The target is the polymerase beta domain protein region protein from the Patescibacteria group.

Target sequence: MVNDRQQILNLITSNKQAFSKFGASKIGLFGSFVRGEQTAESDVDLLVEFKPGLKNYRNLLGTAELAEGLVGRKVEIVTTESISPFIAPYIEKEVEYVQIA

Starting nanobody (VHH), numbered sequentially along the chain: QVQLQESGGGLVQAGGSLRLSCAASGRTSGIFAMGWFRKAPGKEREFVAAIFLKSGSAYYADSVKGRFAFSRDNAKNTVYLQMNSLKPEDTAVYYCVAFVYVVGADGGIEEYEYWGQGTQVTVSS

Co-folded model of the target and the binder:
Amino acid sequence: MVNDRQQILNLITSNKQAFSKFGASKIGLFGSFVRGEQTAESDVDLLVEFKPGLKNYRNLLGTAELAEGLVGRKVEIVTTESISPFIAPYIEKEVEYVQIA
Amino acid sequence: QVQLQESGGGLVQAGGSLRLSCAASGRTSGIFAMGWFRKAPGKEREFVAAIFLKSGSAYYADSVKGRFAFSRDNAKNTVYLQMNSLKPEDTAVYYCVAFVYVVGADGGIEEYEYWGQGTQVTVSS
């Protein structure tokens, strides 16, 4: 089970090939872990960008399950398209991305 | 297919507090975030605050940060916005919004917003 943002970023970076298999092009960490506000009960918030044509439920679910297995916590996964333009600037101020492909 | 029931608005003096609530019902399983927007006369609708329901991560507009705070009842699909240190410029209709994933028959993902009816908050000087 991860305890801080750097552990999460390292696990994503070390597993790029597996994430790329689900069509991810970029994965961002946001929320409590990136802000250093996490607790023992905190879920991990991930923002995912998919390659064109690969945004579908199977790939979203596969990405989330892979991430949960790696980090040992529940993952809230959202796509870049799901973030309202009114909210996106607030997330973009804090998000830390890993390029996947 | 998501219905939002807002409550808690009213008239309050500057410096006072109100607590807004928003209860979601209907097909709620796809809701991943809920939030509040407000519309004052002569102004465009503006973002106030949002919370991601699974993680509890919350975001606030700069104009309300430190004064407004979310809480939620995990069992009821209900979010609350505690509004403290209210100012006359907070006067607006406050709308609850739910952000929802819908999975289509082909496995694609569509994103929708559902809006409540609004509740009036009036802050007198």
């Amino acid at each position: 089970m991860v305890n801080d943002r750097q552990q999460i970023l390292n696990l994503i970076t070390s597993n790029k090939q597996a994430f790329s298999k689900f069509g991810a092009s970029k994965i961002g960490l946001f929320g409590s872990f990136v802000r250093g506000e996490q607790t023992a009960e905190s879920d991990v918030d991930l923002l995912v960008e998919f390659k064109p044509g690969l945004k579908n439920y199977r790939n979203l679910l596969g990405t989330a399950e892979l991430a949960e297995g790696l980090v040992g916590r529940k993952v809230e996964i959202v796509t870049t398209e799901s973030i309202s333009p009114f909210i996106a600037p607030y997330i973009e101020k804090e998000v830390e991305y890993v390029q996947i492909a | 297919q998501v219905q939002l029931q807002e409550s808690g608005g009213g008239l309050v003096q500057a410096g006072g507090s109100l607590r807004l609530s928003c209860a979601a019902s209907g097909r709620t399983s796809g809701i991943f975030a809920m939030g509040w927007f407000r519309k004052a006369p002569g102004k465009e609708r503006e973002f106030v605050a949002a919370i991601f329901l699974k993680s509890g991560s919350a975001y606030y507009a700069d104009s309300v940060k430190g004064r407004f705070a979310f809480s939620r009842d995990n069992a009821k699909n209900t979010v609350y916005l505690q509004m403290n240190s209210l100012k006359p410029e907070d006067t607006a209709v406050y709308y609850c919004v739910a952000f929802v994933y819908v999975v289509g028959a082909d496995g694609g993902i569509e994103e929708y917003e559902y809006w409540g009816q609004g509740t009036q908050v009036t802050v007198s000087s």

Every structure and binding effect described here is a computed prediction, and none has been measured.

## Round 1: E111Q

Computed against the starting design, E111Q is flat for binding. In the binder's CDR3, Glu111 forms a salt bridge with target Lys55, hydrogen-bonds to target Thr79 and rests against target Glu81 and Ser82. Glutamine has similar reach but no charge, and it keeps only the packing on Ser82. The contacts do not explain why these losses cost so little. The starting design remains the current lead.

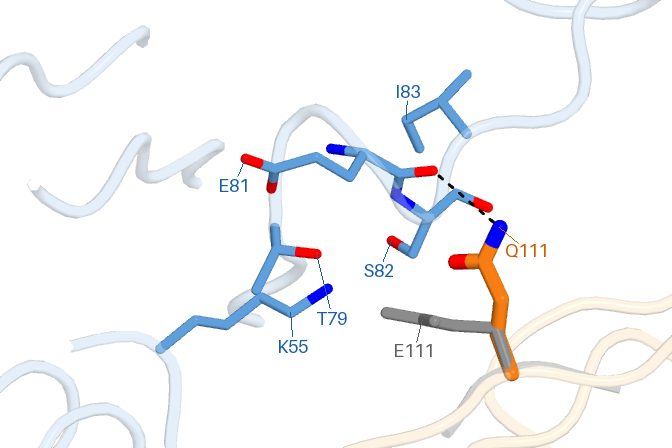
E111Q, with the old side chain in gray, the new one in orange, and target Lys55, Thr79, Glu81, Ser82 and Ile83 in blue. Dashes in these pictures mark polar contacts in a single prediction; the text counts only contacts that most of the models share.

## Round 2: I109A/E113D

I109A/E113D is evaluated for its effect on binding, and the prediction is strongly unfavorable. In CDR3, Ile109 lies against target Asn56, Tyr57 and Leu60, while Glu113 only grazes target Ser84. The variant cannot be placed reliably on the target. Shrinking isoleucine to alanine plausibly removes useful hydrophobic packing, but the two changes are not separated.

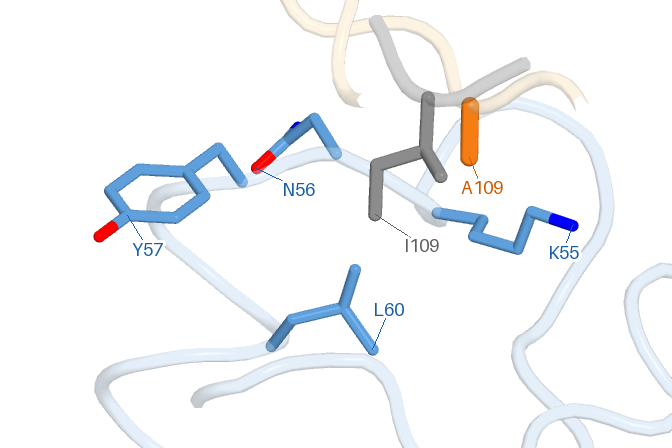
I109A beside target Lys55, Asn56, Tyr57 and Leu60.

## Round 3: S55G/I109L

With S55G/I109L in place, predicted binding stays level. In CDR2, Ser55 hydrogen-bonds to target Asp45; glycine lacks the hydroxyl and instead bonds through its backbone to target Glu76. Binder Leu109 keeps the isoleucine's partners and adds target Lys55, while binder Glu111 loses its packing on target Glu81. Gains and losses may cancel, and the pair is not kept.

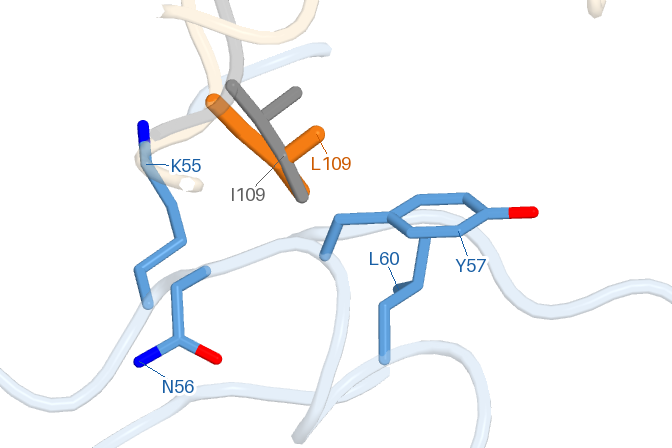
I109L with target Lys55, Asn56, Tyr57 and Leu60.

## Round 4: S55N/S57H

With the current lead as the baseline, S55N/S57H sharply lowers predicted affinity. Both CDR2 serines hydrogen-bond to target Asp45, and binder Ser57 also reaches the backbone of target Ser32. No dependable bound structure emerges for the variant. Small hydroxyl groups fit well around a carboxylate, so the larger asparagine and histidine may crowd the site, though either could be responsible.

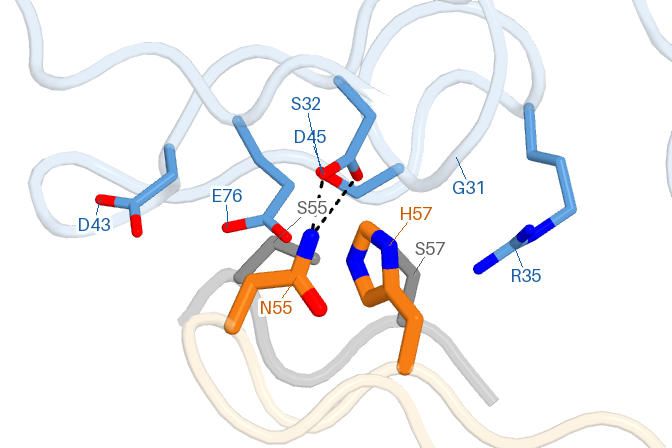
S55N/S57H among target Gly31, Ser32, Arg35, Asp43, Asp45 and Glu76.

## Round 5: G108P

The G108P variant is predicted to be a worse binder than the current lead. Gly108 in CDR3 only brushes target Asn56, and proline makes similarly faint contact with target Lys55. Elsewhere in the loop, binder Tyr101 loses its hydrogen bond to target Ser82. Proline restricts the backbone, which may shift the loop enough to disturb that bond.

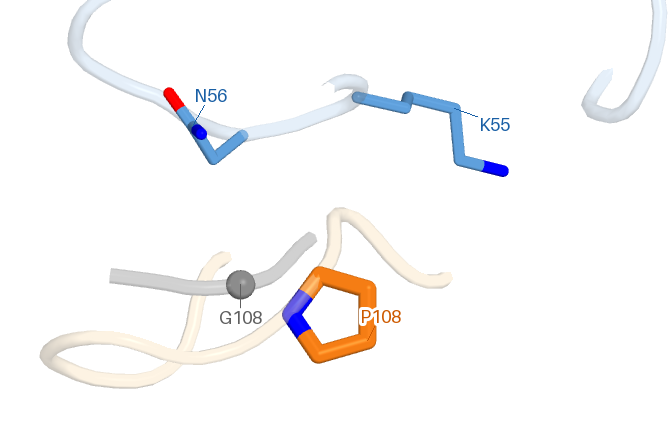
G108P near target Lys55 and Asn56.

## Round 6: F52L/S57K

Computed against the current lead, F52L/S57K is strongly negative for binding. Phe52 in CDR2 nestles among target Phe30, Val78, Ile83 and Ile91, a hydrophobic cluster well suited to an aromatic ring. The variant docks differently: its Leu52 meets target Ala64 and Glu65, and its Lys57 lies against target Lys74 and forms a salt bridge with target Glu76. The new ion pair apparently cannot make up for leaving the original arrangement.

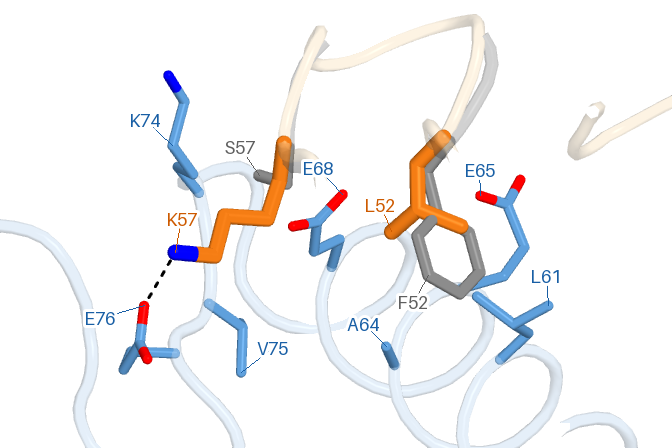
F52L/S57K, with the old binder laid onto the new pose, near target Ala64, Glu65, Lys74 and Glu76.

## Round 7: I109L/E111D

When I109L/E111D is evaluated for binding, the prediction is favorable. Binder Leu109 retains contact with target Asn56, Tyr57 and Leu60 and adds Lys55. Binder Asp111, one carbon shorter than glutamate, keeps the salt bridge to target Lys55 and the packing on target Ser82. Its hydrogen bond moves from target Thr79 to Ser82, and it no longer touches Glu81.

I109L brings no net gain alongside S55G in round 3, so the benefit may come from aspartate, from the combination, or from a leucine effect that S55G masks. Both changes carry forward in the current lead.

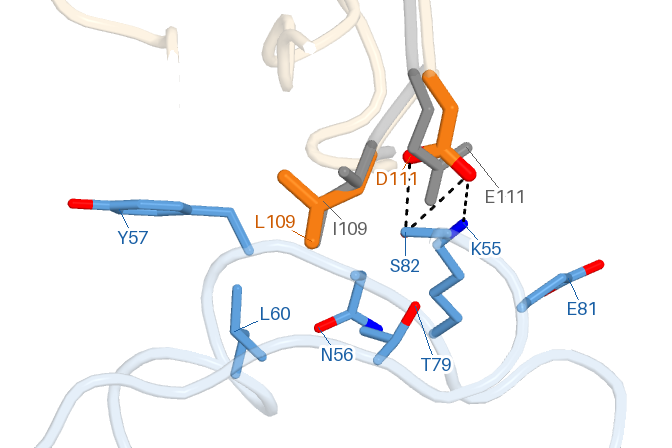
I109L/E111D with target Lys55, Asn56, Tyr57, Leu60, Thr79, Glu81 and Ser82.

## Round 8: S57T

With S57T in place, predicted binding rises. Threonine preserves this CDR2 position's hydrogen bond to target Asp45 and adds packing against target Gly31. Nearby, the backbone of binder Ala58 gains a hydrogen bond to target Arg35, while binder Tyr59 loses one to the Gly31 backbone. The extra methyl group probably fills a small space without displacing the hydroxyl. S57T joins I109L/E111D in the current lead.

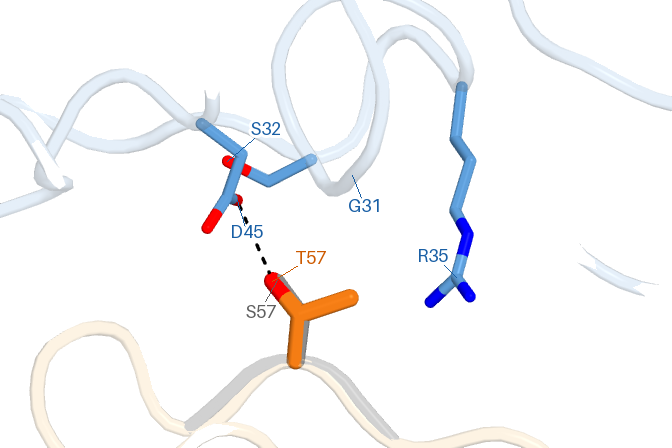
S57T beside target Gly31, Ser32, Arg35 and Asp45.

## Round 9: A58S/A105P

Relative to the updated lead, A58S/A105P keeps predicted affinity at baseline. Position 58 in CDR2 bonds to target Arg35 through its backbone, which serine does just as alanine does. Position 105 in CDR3 makes no lasting target contact as either residue. Neither change is adopted.

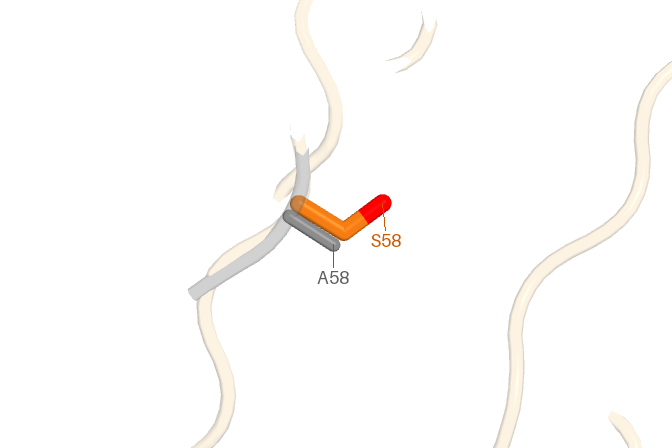
A58S, with no target residue close enough to be drawn.

## Round 10: A58S

The A58S variant is predicted to bind about as well as the current lead. The backbone bond to target Arg35 persists, and binder Thr57 picks up contact with target Phe30, to no evident benefit. A main-chain interaction seems to leave little for a small side-chain change to improve.

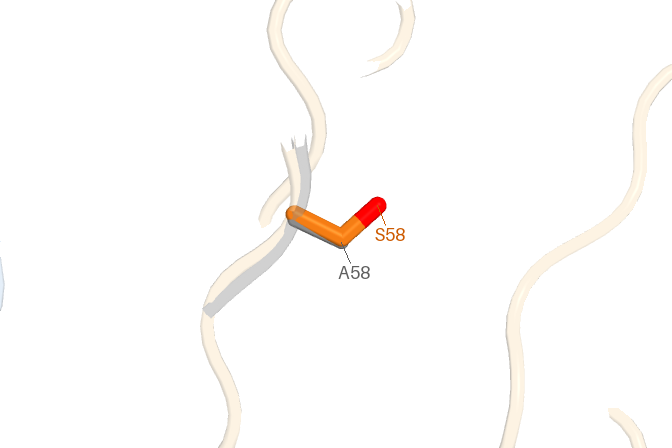
The A58S site, with no target residue in drawing range.

## Round 11: A58S/G108M

Computed against the current lead, A58S/G108M is flat for binding. Binder Ser58 again holds the bond to target Arg35. Where binder Gly108 only skims target Asn56, methionine lies against target Gly53 and Lys55, and binder Leu109 gains a backbone-to-backbone hydrogen bond with Lys55. The cost of ordering a flexible side chain may offset these additions, and the lead is unchanged.

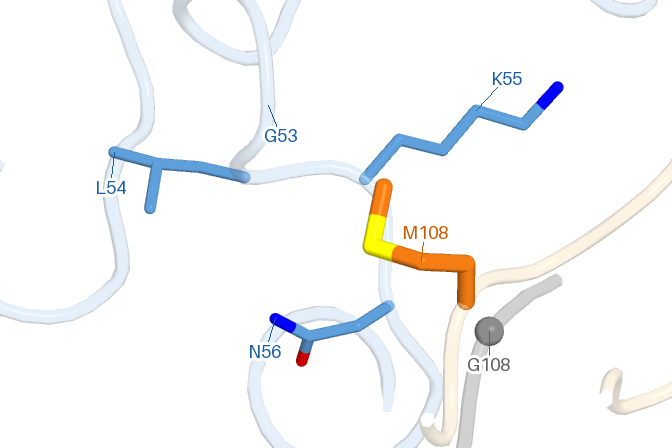
G108M alongside target Gly53, Leu54, Lys55 and Asn56.

## Round 12: A105P

A105P is evaluated alone, and the predicted effect on binding is neutral. Neither alanine nor proline at this CDR3 position engages the target steadily. Binder framework residue Asp62 regains a salt bridge with target Lys93 seen in the starting design, without changing the outcome. The contrast with G108P suggests that tolerance of proline depends on its place in the loop.

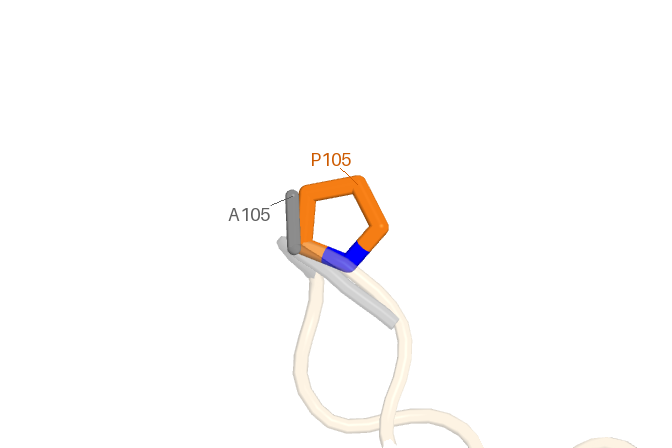
A105P, with no target residue near enough to show.

## Round 13: K54Y/S55R

With K54Y/S55R in place, predicted binding falls steeply. In the current lead, CDR2 Lys54 forms a salt bridge with target Glu68 and both packs against and hydrogen-bonds to target Val75 and Glu76. Binder Ser55 bonds to target Asp45 and, through its backbone, to Glu76. The variant has no trustworthy placement. Tyrosine removes a positive charge and arginine replaces a compact hydroxyl side chain with a long one, so either could disrupt this network.

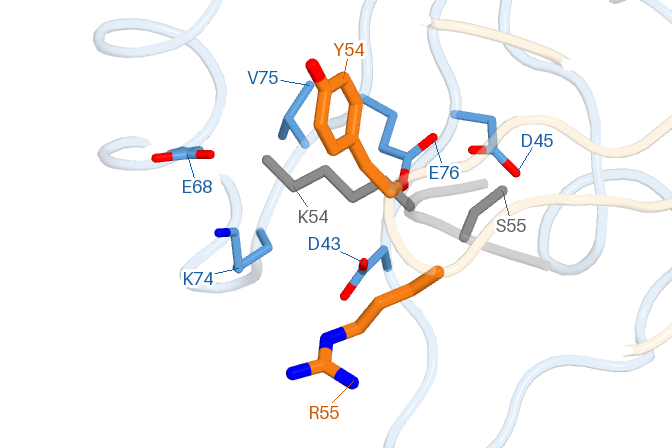
K54Y/S55R among target Asp43, Asp45, Glu68, Lys74, Val75 and Glu76.

## Round 14: K54R/L109G

With the current lead as the baseline, K54R/L109G lowers predicted affinity. Binder Arg54 is still positive, yet of the lysine's contacts it retains only the packing on target Glu76. Binder Gly109 gives up the leucine's contacts with target Lys55, Asn56 and Leu60.

Binder Tyr101 also lets go of target Thr79 and Ser82 and now touches target Lys55, while binder Ser55 gains a hydrogen bond to Glu76. Both loops lose interactions, so neither change can take the blame alone.

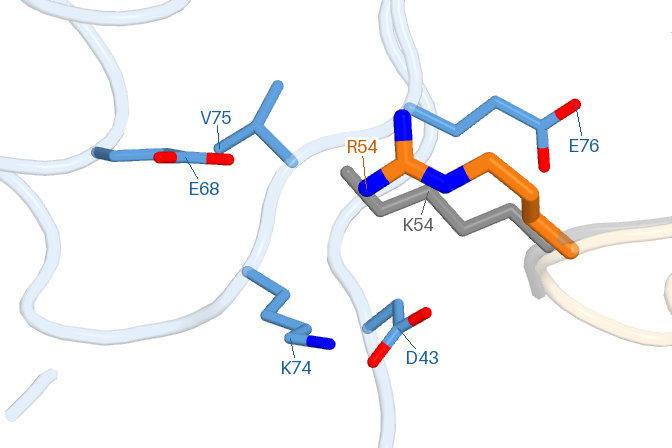
K54R with target Asp43, Glu68, Lys74, Val75 and Glu76.

## Round 15: G104L

The G104L variant is expected to be about as good a binder as the current lead. This CDR3 position has no stable target contact before or after the change. The added hydrophobic side chain apparently finds nothing on the target to rest against.

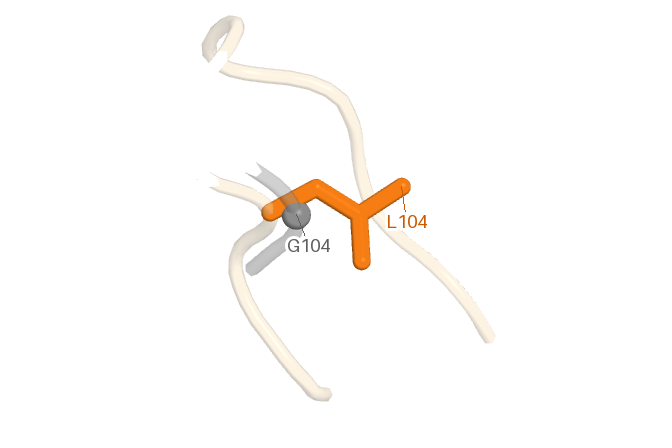
G104L, with no target residue close enough to appear.

## Round 16: F99Y

Computed against the current lead, F99Y leaves binding flat. Phe99 in CDR3 sits against target Ser84 and Ile87, and tyrosine does the same. The shared ring likely does the work, since the added hydroxyl gains no hydrogen bond to the target.

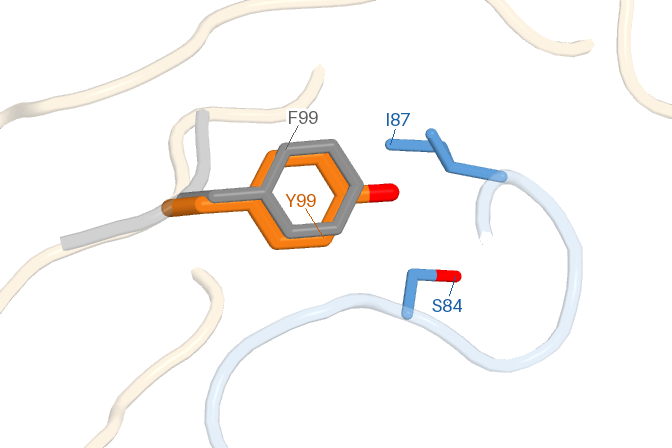
F99Y beside target Ser84 and Ile87.

## Round 17: M34V

M34V is assessed for its effect on binding, and the prediction is neutral. Neither methionine nor valine at this CDR1 position maintains contact with the target, which is consistent with the lack of effect. The current lead keeps Met34.

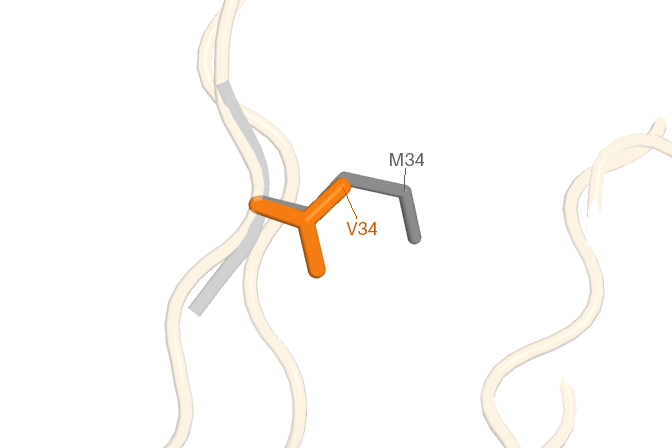
M34V, with no target residue within drawing distance.

## Round 18: F32D/S55V

With F32D/S55V in place, modelled binding drops sharply. Phe32 in CDR1 covers target Val78 and Ser82, and binder Ser55 hydrogen-bonds to target Asp45 and Glu76. The variant's bound position is too uncertain to reveal new contacts. Aspartate would bring charge to a partly nonpolar patch, and valine would put a nonpolar branch beside acidic groups. Either mismatch could contribute.

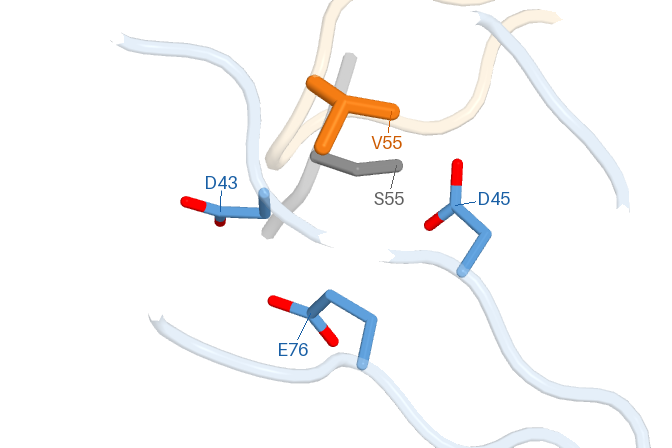
S55V near target Asp43, Asp45 and Glu76.

## The final design

The best design is the lead from round 8, carrying S57T/I109L/E111D. It is predicted to bind far better than the starting nanobody, and its interface is modelled with confidence.

Final sequence: QVQLQESGGGLVQAGGSLRLSCAASGRTSGIFAMGWFRKAPGKEREFVAAIFLKSGTAYYADSVKGRFAFSRDNAKNTVYLQMNSLKPEDTAVYYCVAFVYVVGADGGLEDYEYWGQGTQVTVSS

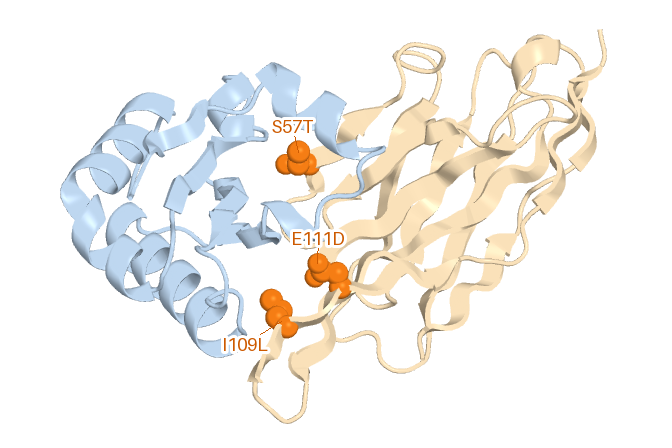
The whole final complex, with the target in pale blue, the binder in pale orange and the S57T/I109L/E111D side chains as orange spheres.

## What this target wants from a binder

The predictions favor aromatic side chains over the target's hydrophobic surface. Binder Phe52 meets target Phe30, Val78, Ile83 and Ile91, flanked by binder Phe32 and Tyr59. Binder Phe99 and framework Phe37 and Phe47 extend the coverage across target Phe86, Ile87 and Tyr90. Position 99 accepts tyrosine as well.

At the polar part of CDR2, they favor binder Lys54 facing target Glu68 and small hydroxyl residues at binder positions 55 and 57 facing target Asp45. Threonine at 57 is the only single change with a predicted gain of its own.

In CDR3, the favored pairing is hydrophobic Leu109 against target Lys55, Asn56 and Leu60, with short, acidic Asp111 linking target Lys55 and Ser82. Binder Tyr101 bonds to target Thr79 and Ser82, and binder Val103 and Gly107 hold target Tyr57. The changes tried at binder positions 34, 58, 104 and 105 offer no predicted benefit.

The predictions argue against proline at binder position 108. They also disfavor variants that shrink 109 to alanine or glycine, replace Lys54, remove the rings at 32 or 52, or put larger side chains without a hydroxyl at 55 or 57, although each of those warnings rests on paired changes.